Engineer: A lone histidine sits in a loop at this otherwise largely helical site on the putative catalytic core domain of a MazG NTP pyrophosphohydrolase from Streptomycetaceae.

The target sequence is: MDTLWDDIEKLSAVCRAAGAHLPDEELKSLQVGKVAEEAGEAMHALHGLKGLTTCGDDHAWPEVQNDLVGAVVAALLAMHYIDPTGARATFEEIFHRRTRRGREAAVA

The starting minibinder, 78 residues long, is: SVERSLREFLRKMNGMPIDSPELHEKFREIVDEIIADAGEDTDETDAAAEAARRFLDAAVADGVDPIEFYRDFLRQMI

Co-folded model of the target and the binder:
Amino acid sequence: MDTLWDDIEKLSAVCRAAGAHLPDEELKSLQVGKVAEEAGEAMHALHGLKGLTTCGDDHAWPEVQNDLVGAVVAALLAMHYIDPTGARATFEEIFHRRTRRGREAAVA
Amino acid sequence: SVERSLREFLRKMNGMPIDSPELHEKFREIVDEIIADAGEDTDETDAAAEAARRFLDAAVADGVDPIEFYRDFLRQMI
């Protein structure tokens, strides 16, 4: 876990430098938009796989996973930009709350 | 100079639509040049951030929209 957030912090520093001419609010907006882009790519790959209904298409599943990881990276990066010192704690609190909420909603 | 090399590289890469091994290789070369210029004490993340800043400055000087630069940069980095 430390490696994950350490890598996000490093990526954030590099990306922030690439956005140095942009207002902070614009950077945040563009990073949130990147999450939508990656999620759309993941959904596109998933729709192609569902249309085939096969688990044997090695190229389709690795592409879905790659796009899903891209969306996760983009989301964590955006959270870090919004609150660099608190992003990890905020992520963990919301993640646990949402996963508990989902389990409770699904309980029979 | 590093600035001139960056501008020449960006002109060649203008309009490139795809993640390019050439782009990654060139970025790495520039990071290495910055580390060499600053000495062996420079943290690799700091050098990469400086390289990214120099790419941005060169692109803006060449008339590239900073928003479009940033979108392209994220596409390469993520």
């Amino acid at each position: 876990m430390d490696t994950l957030w350490d890598d996000i912090e490093k990526l954030s520093a590099v990306c922030r430098a690439a956005g140095a001419h942009l207002p902070d609010e614009e950077l945040k907006s563009l990073q949130v938009g990147k999450v939508a882009e990656e999620a759309g790519e993941a959904m596109h790959a998933l729709h192609g796989l569902k249309g085939l209904t096969t688990c044997g298409d090695d190229h389709a599943w690795p592409e879905v996973q790659n796009d899903l990881v891209g969306a996760v990276v983009a989301a964590l990066l955006a959270m870090h930009y919004i609150d660099p010192t608190g992003a990890r704690a905020t992520f963990e609190e919301i993640f646990h709350r949402r996963t508990r909420r989902g389990r409770e909603a699904a309980v029979a | 100079s590093v600035e001139r090399s960056l501008r020449e590289f960006l002109r060649k890469m203008n309009g490139m639509p795809i993640d390019s091994p050439e782009l990654h290789e060139k970025f790495r070369e520039i990071v290495d040049e910055i580390i060499a210029d600053a000495g062996e004490d420079t943290d690799e993340t700091d050098a990469a951030a400086e390289a990214a800043r120099r790419f941005l400055d060169a692109a803006v000087a060449d008339g590239v929209d900073p928003i479009e630069f940033y979108r392209d940069f994220l596409r390469q980095m993520i």

Analyst: All structures and outcomes here are computed predictions, plausible but unconfirmed by measurement. The binder meets the target mainly through its helices 3 and 4.

Engineer: The first trial changes the binder's P to H at position 66 and Y to L at position 70, both in helix 4. What happens?

Analyst: It ranks far lower than the start. Binder P66 originally rests on target L22, while Y70 lies against target A18, G19, L22, L27 and L30 and hydrogen-bonds to Q31. The variant cannot be placed reliably, and neither mutation can be blamed alone.

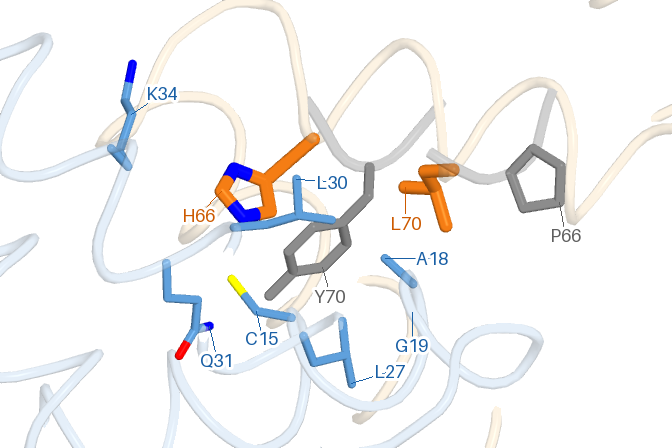
P to H at position 66 and Y to L at position 70 are overlaid on the earlier pose, with old side chains gray, new ones orange and target residues, including A18, L27 and Q31, blue. Only one of the repeated predictions is pictured each time, with dashes for its possible hydrogen bonds; the description keeps to bonds found in a majority of the models.

Engineer: What about D to A at position 57, in helix 3, with R to T at position 71, in helix 4?

Analyst: Predicted binding is essentially unchanged. Binder D57's hydrogen bond to target H21 disappears, and T71 only grazes target L30, where the arginine packed. Both contacts seem dispensable, though a new hydrogen bond from binder Y70 to target Y81 may compensate. The starting design stays.

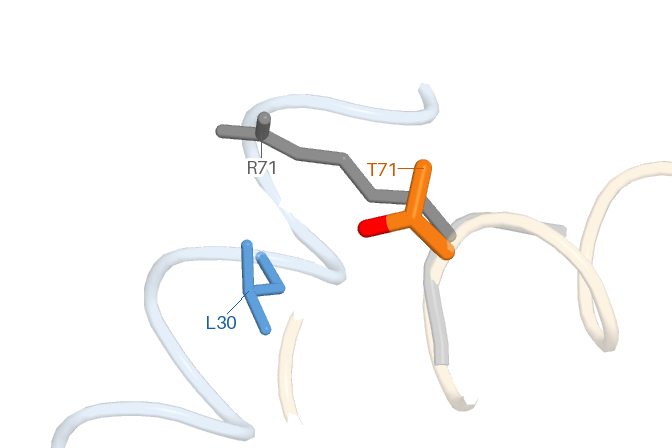
R to T at position 71 appears beside target L30.

Engineer: And A to Y at position 49, in helix 3?

Analyst: That comes out far behind in the prediction. The binder's alanine just brushes target A13, V14 and A17, and with tyrosine no dependable complex emerges. There is probably too little room for a ring.

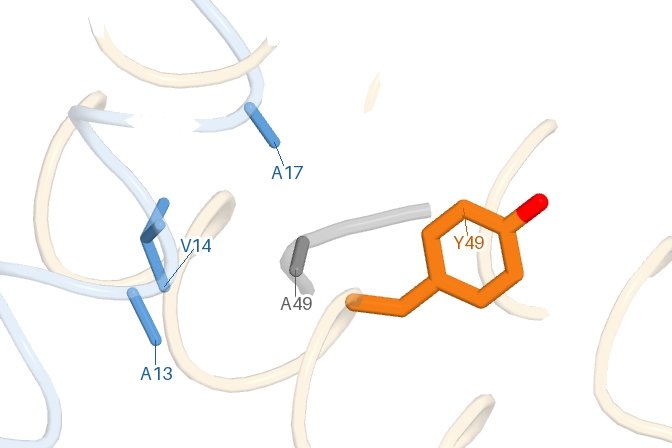
A to Y at position 49 is overlaid on the earlier pose near target A13, V14 and A17.

Engineer: How about R to A at position 71 with F to I at position 73, in helix 4?

Analyst: Predicted binding is greatly reduced, and the binder's placement becomes uncertain. Beforehand, binder R71 meets target L30 and F73 covers target V14, C15 and A18. Since position 71 tolerates threonine, I suspect the loss of the broad aromatic face.

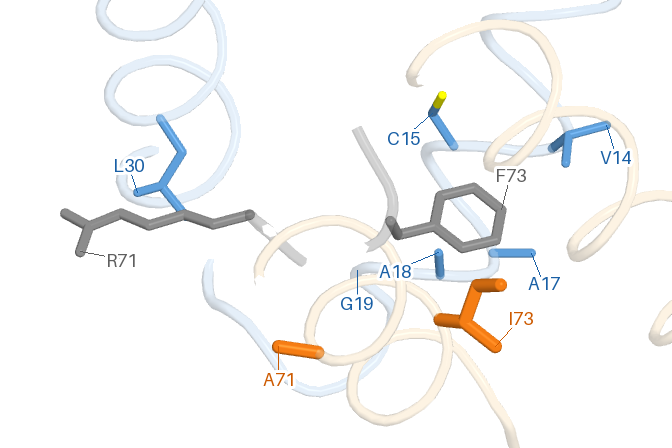
R to A at position 71 and F to I at position 73 are overlaid on the earlier pose near target V14, C15, A18 and L30.

Engineer: Suppose helix 3 takes A to G at position 48 and L to I at position 56?

Analyst: The pair ranks far lower, with no trustworthy arrangement. In the starting binder, A48 skims target V14 and L56 contacts target A18, A20 and H21. Glycine and beta-branched isoleucine both favor helices less than the residues they replace, so either might unsettle this one.

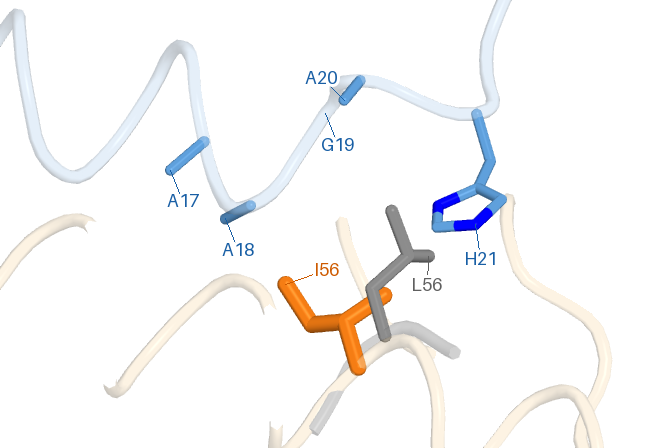
L to I at position 56 is shown with target A18, A20 and H21.

Engineer: What follows from F to W at position 69 and Y to M at position 70, in helix 4?

Analyst: The variant falls far behind in the prediction and has no clear docking position. Binder F69 originally shares target A18 with Y70. Tryptophan may crowd that spot, while methionine lacks tyrosine's ring and the hydroxyl for bonding to target Q31.

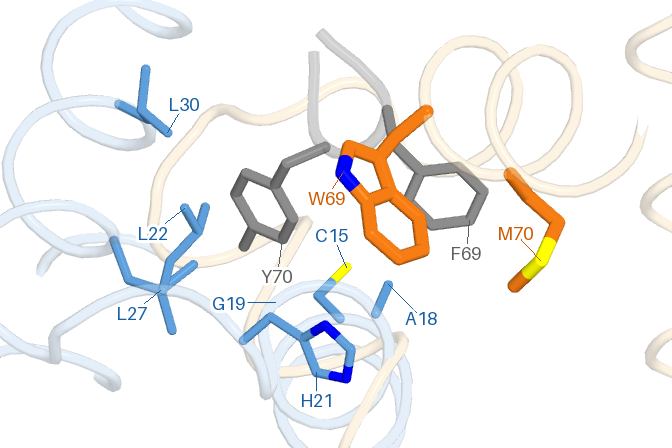
F to W at position 69 and Y to M at position 70 are overlaid on the earlier pose near target A18, L22 and L30.

Engineer: And P to R at position 66 alone?

Analyst: It ranks far lower, and its pose is unreliable. The binder's compact proline sits against target L22, a nonpolar spot that may not accommodate a long, charged side chain.

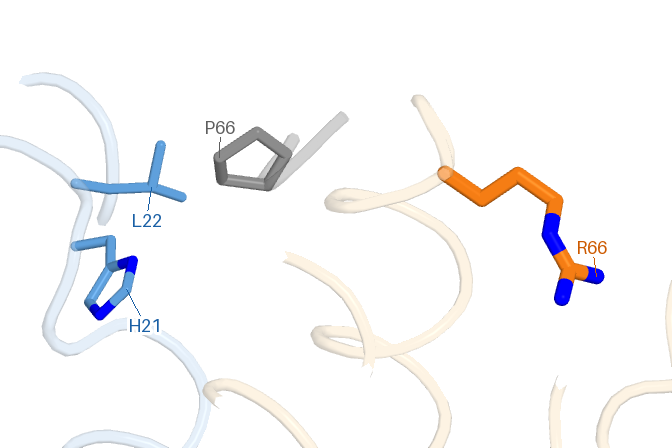
P to R at position 66 is overlaid on the earlier pose beside target H21 and L22.

Engineer: What does A to F at position 49 do?

Analyst: Predicted binding is sharply reduced, with no convincing placement. Phenylalanine fares like tyrosine, which points to bulk near target A13, V14 and A17 as the problem, rather than the hydroxyl.

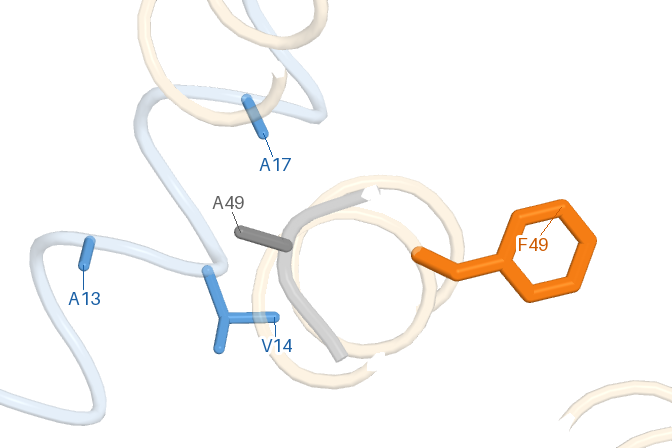
A to F at position 49 is overlaid on the earlier pose near target A13, V14 and A17.

Engineer: How does I to R at position 67, in helix 4, fare?

Analyst: It ranks higher and becomes the best design so far. The binder trades isoleucine's packing against target L22 and L30 for a salt bridge to target E26. Binder Y70 also gains a hydrogen bond to target Y81, while some packing elsewhere is lost. Either new polar contact might help.

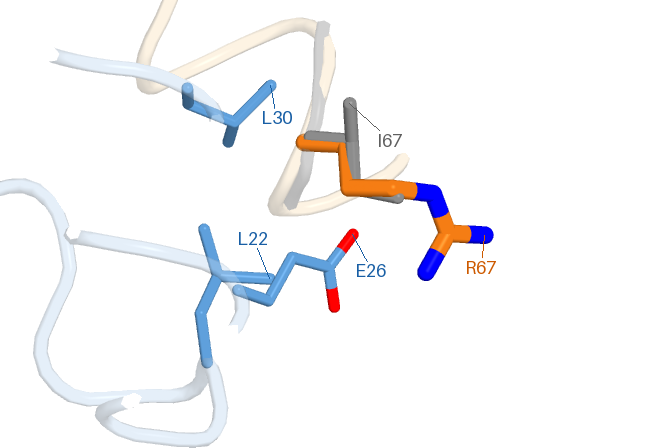
I to R at position 67 appears with target L22, E26 and L30.

Engineer: On that design, what about P to F at position 66?

Analyst: It comes out far behind in the prediction and cannot be positioned with confidence. Binder P66 nestles against target H21 and L22 in the best design so far. Even a nonpolar replacement does poorly, suggesting that proline's small size or rigid backbone matters.

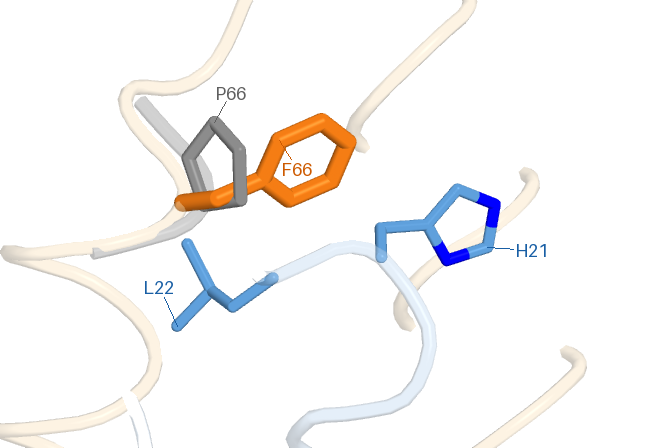
P to F at position 66 is shown beside target H21 and L22.

Engineer: And R to N at position 75, in helix 4?

Analyst: The ranking is about level, so arginine stays. It lies at the fringe of target K34 and E37, whereas asparagine hydrogen-bonds to K34. An exposed hydrogen bond competes with water, which may explain the lack of gain.

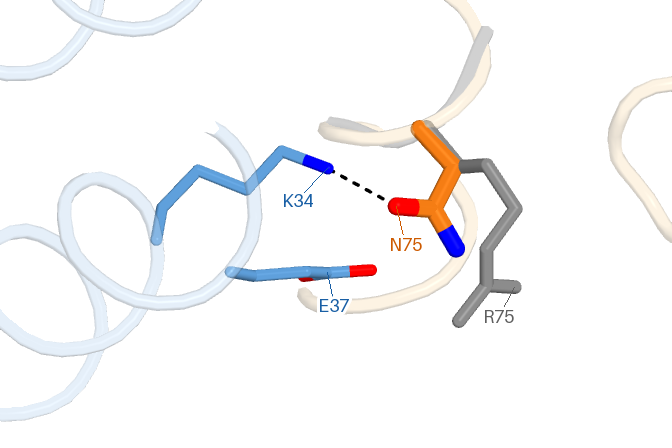
R to N at position 75 appears with target K34 and E37.

Engineer: What comes of G to R at position 15, in helix 1, with L to A at position 56?

Analyst: Predicted binding is improved, and both mutations carry forward. Binder position 15 has no lasting target contact before or after. Binder L56 lay against target A20 and H21, while A56 meets A18. Binder F9 and A52 now reach target V14, and R75 forms a salt bridge with target E37, although binder F69 and F73 lose some packing. The smaller side chain may let the helices resettle, or replacing glycine may steady helix 1.

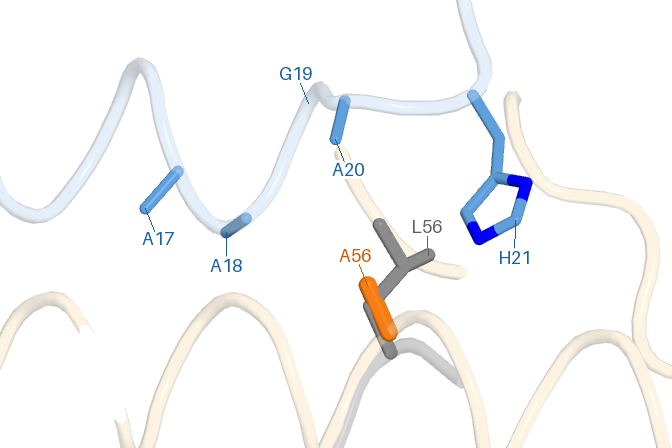
L to A at position 56 is shown with target A18, A20 and H21.

Engineer: How about V to F at position 60, in helix 3, with F to L at position 69?

Analyst: Predicted binding hardly changes, and neither is kept. Binder F60 leans on target H21 as valine did, and L69 gives up only a faint contact with target A18. Both positions seem to allow some nonpolar variation.

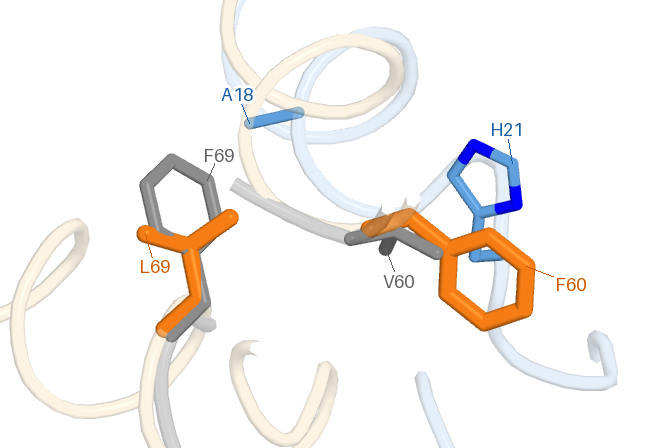
V to F at position 60 and F to L at position 69 appear with target A18 and H21.

Engineer: And L to G at position 74, in helix 4?

Analyst: It ranks about the same, so leucine remains. Glycine loses most of leucine's packing against target C15 and K34, but binder F69 regains target A18 and F73 regains target V14, perhaps offsetting the loss.

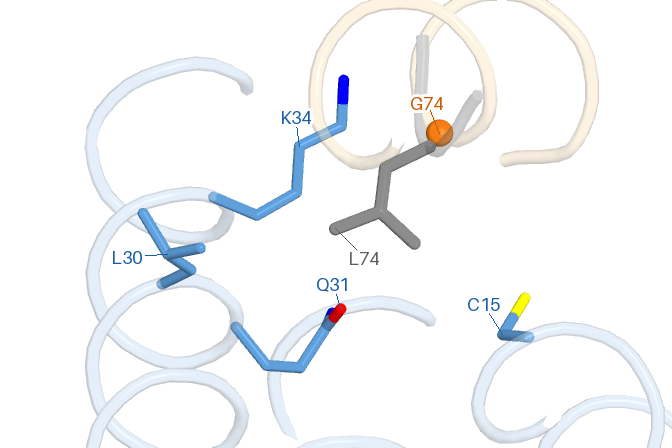
L to G at position 74 is shown near target C15 and K34.

Engineer: What happens with R to L at position 53 and A to Y at position 56, in helix 3?

Analyst: They land far behind in the prediction. Binder L53 packs against target A17, which arginine only skimmed, and Y56 reaches target H21 as well as A18. However, binder V60 and P66 lose H21, and A52 loses target V14. The tyrosine may wedge the surfaces apart, though its effect is not isolated.

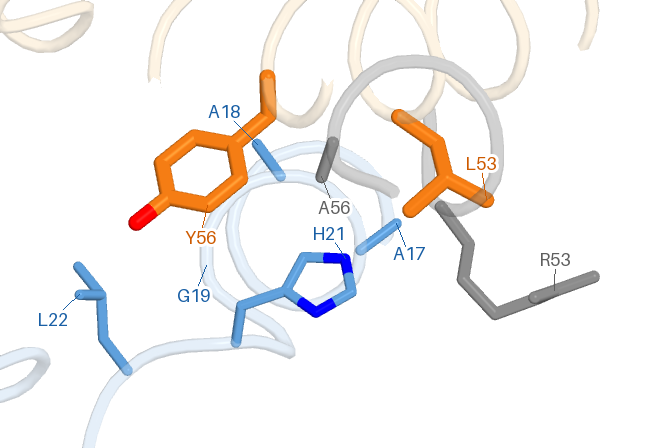
R to L at position 53 and A to Y at position 56 appear with target A17, A18 and H21.

Engineer: What about A to S at position 52, in helix 3, with I to F at position 78, at the binder's tail?

Analyst: This comes out ahead in the prediction and becomes the best design so far. Binder S52 keeps alanine's contacts with target V14, A17 and A18 and adds a hydrogen bond to the V14 backbone. Binder F78 keeps isoleucine's contacts with target K34, G70, V73, A74 and L77 and extends to E38. The added bond, the larger ring or both could be responsible.

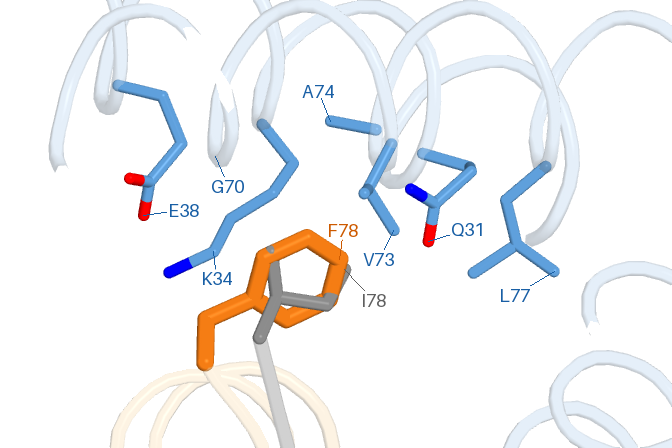
I to F at position 78 is shown among target K34, E38, G70, V73, A74 and L77.

Engineer: And Y to L at position 70 with L to S at position 74?

Analyst: Predicted binding is greatly reduced. Binder L70 still meets target A18, G19 and L22, but loses L27, L30 and the hydrogen bonds to Q31 and Y81. Binder S74 leaves target C15 and scarcely reaches K34. Since glycine is tolerated at position 74, the missing tyrosine is the likelier cause.

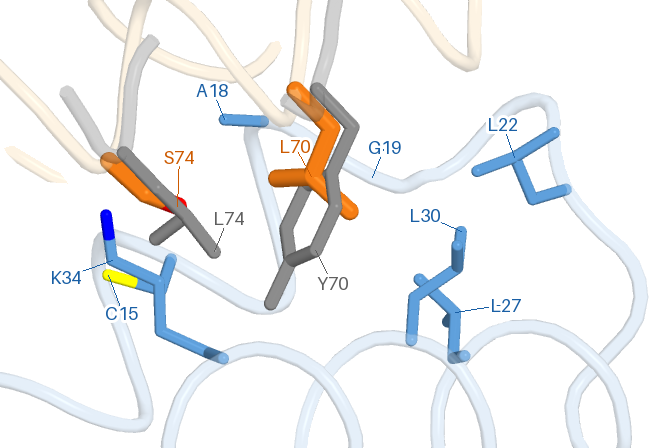
Y to L at position 70 and L to S at position 74 appear near target A18, L27, L30 and K34.

Engineer: What does R to E at position 67 do?

Analyst: The rank holds about steady, and arginine stays. The binder's salt bridge to target E26 gives way to neighboring like charges, while glutamate packs against target L30. The contacts do not explain this tolerance well, and it casts doubt on the salt bridge as the source of arginine's earlier gain.

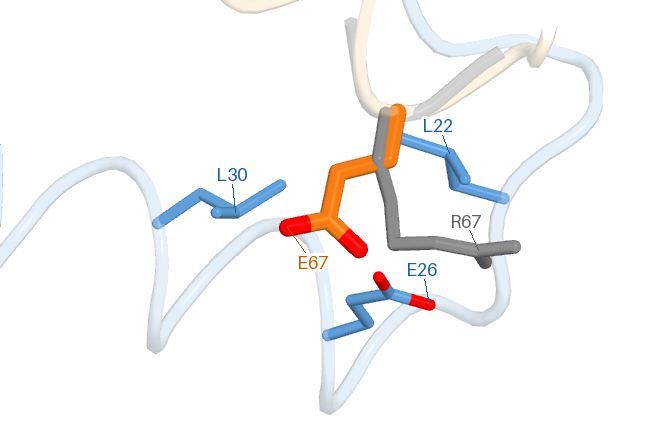
R to E at position 67 is shown with target L22, E26 and L30.

Engineer: Which design is best overall?

Analyst: The one combining G to R at position 15, A to S at position 52, L to A at position 56, I to R at position 67 and I to F at position 78. It ranks far higher than the start, and its interface is predicted with confidence.

Its sequence is: SVERSLREFLRKMNRMPIDSPELHEKFREIVDEIIADAGEDTDETDAAAEASRRFADAAVADGVDPREFYRDFLRQMF

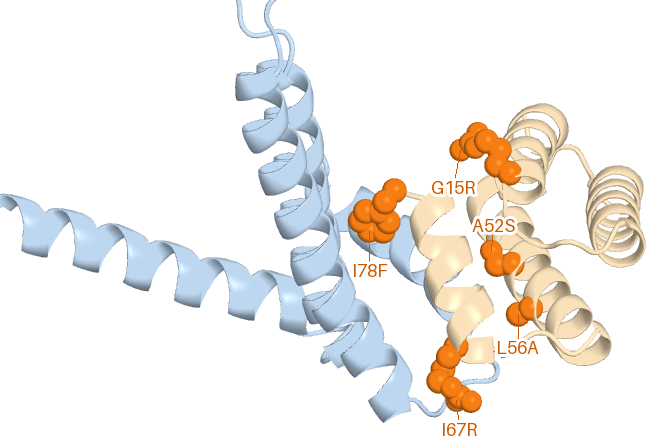
The whole final complex shows the target in pale blue and the binder in pale orange, with side chains that differ from the start as orange spheres.

Engineer: So what does this target want from a binder?

Analyst: The predictions favor a close, largely nonpolar fit built around helix 4. Binder position 66 suits proline, against target H21 and L22. Position 70 appears to need tyrosine, with its ring on the target's leucines and hydrogen bonds to target Q31 and Y81. Phenylalanine at binder position 73 covers target C15 and A18, and a large hydrophobic residue at 78 lies against target V73, A74 and L77. The evidence for binder positions 70, 73 and 78 comes from paired mutations.

Along binder helix 3, the predictions favor small side chains at positions 49, 52 and 56, facing the target's stretch from A13 to A18. Binder position 67 accepts a long side chain of either charge, and 57, 60, 71, 74 and 75 show some latitude. They argue most directly against rings at position 49 and against replacing P66, and less directly against a bulky ring at 56 or giving up Y70 or F73.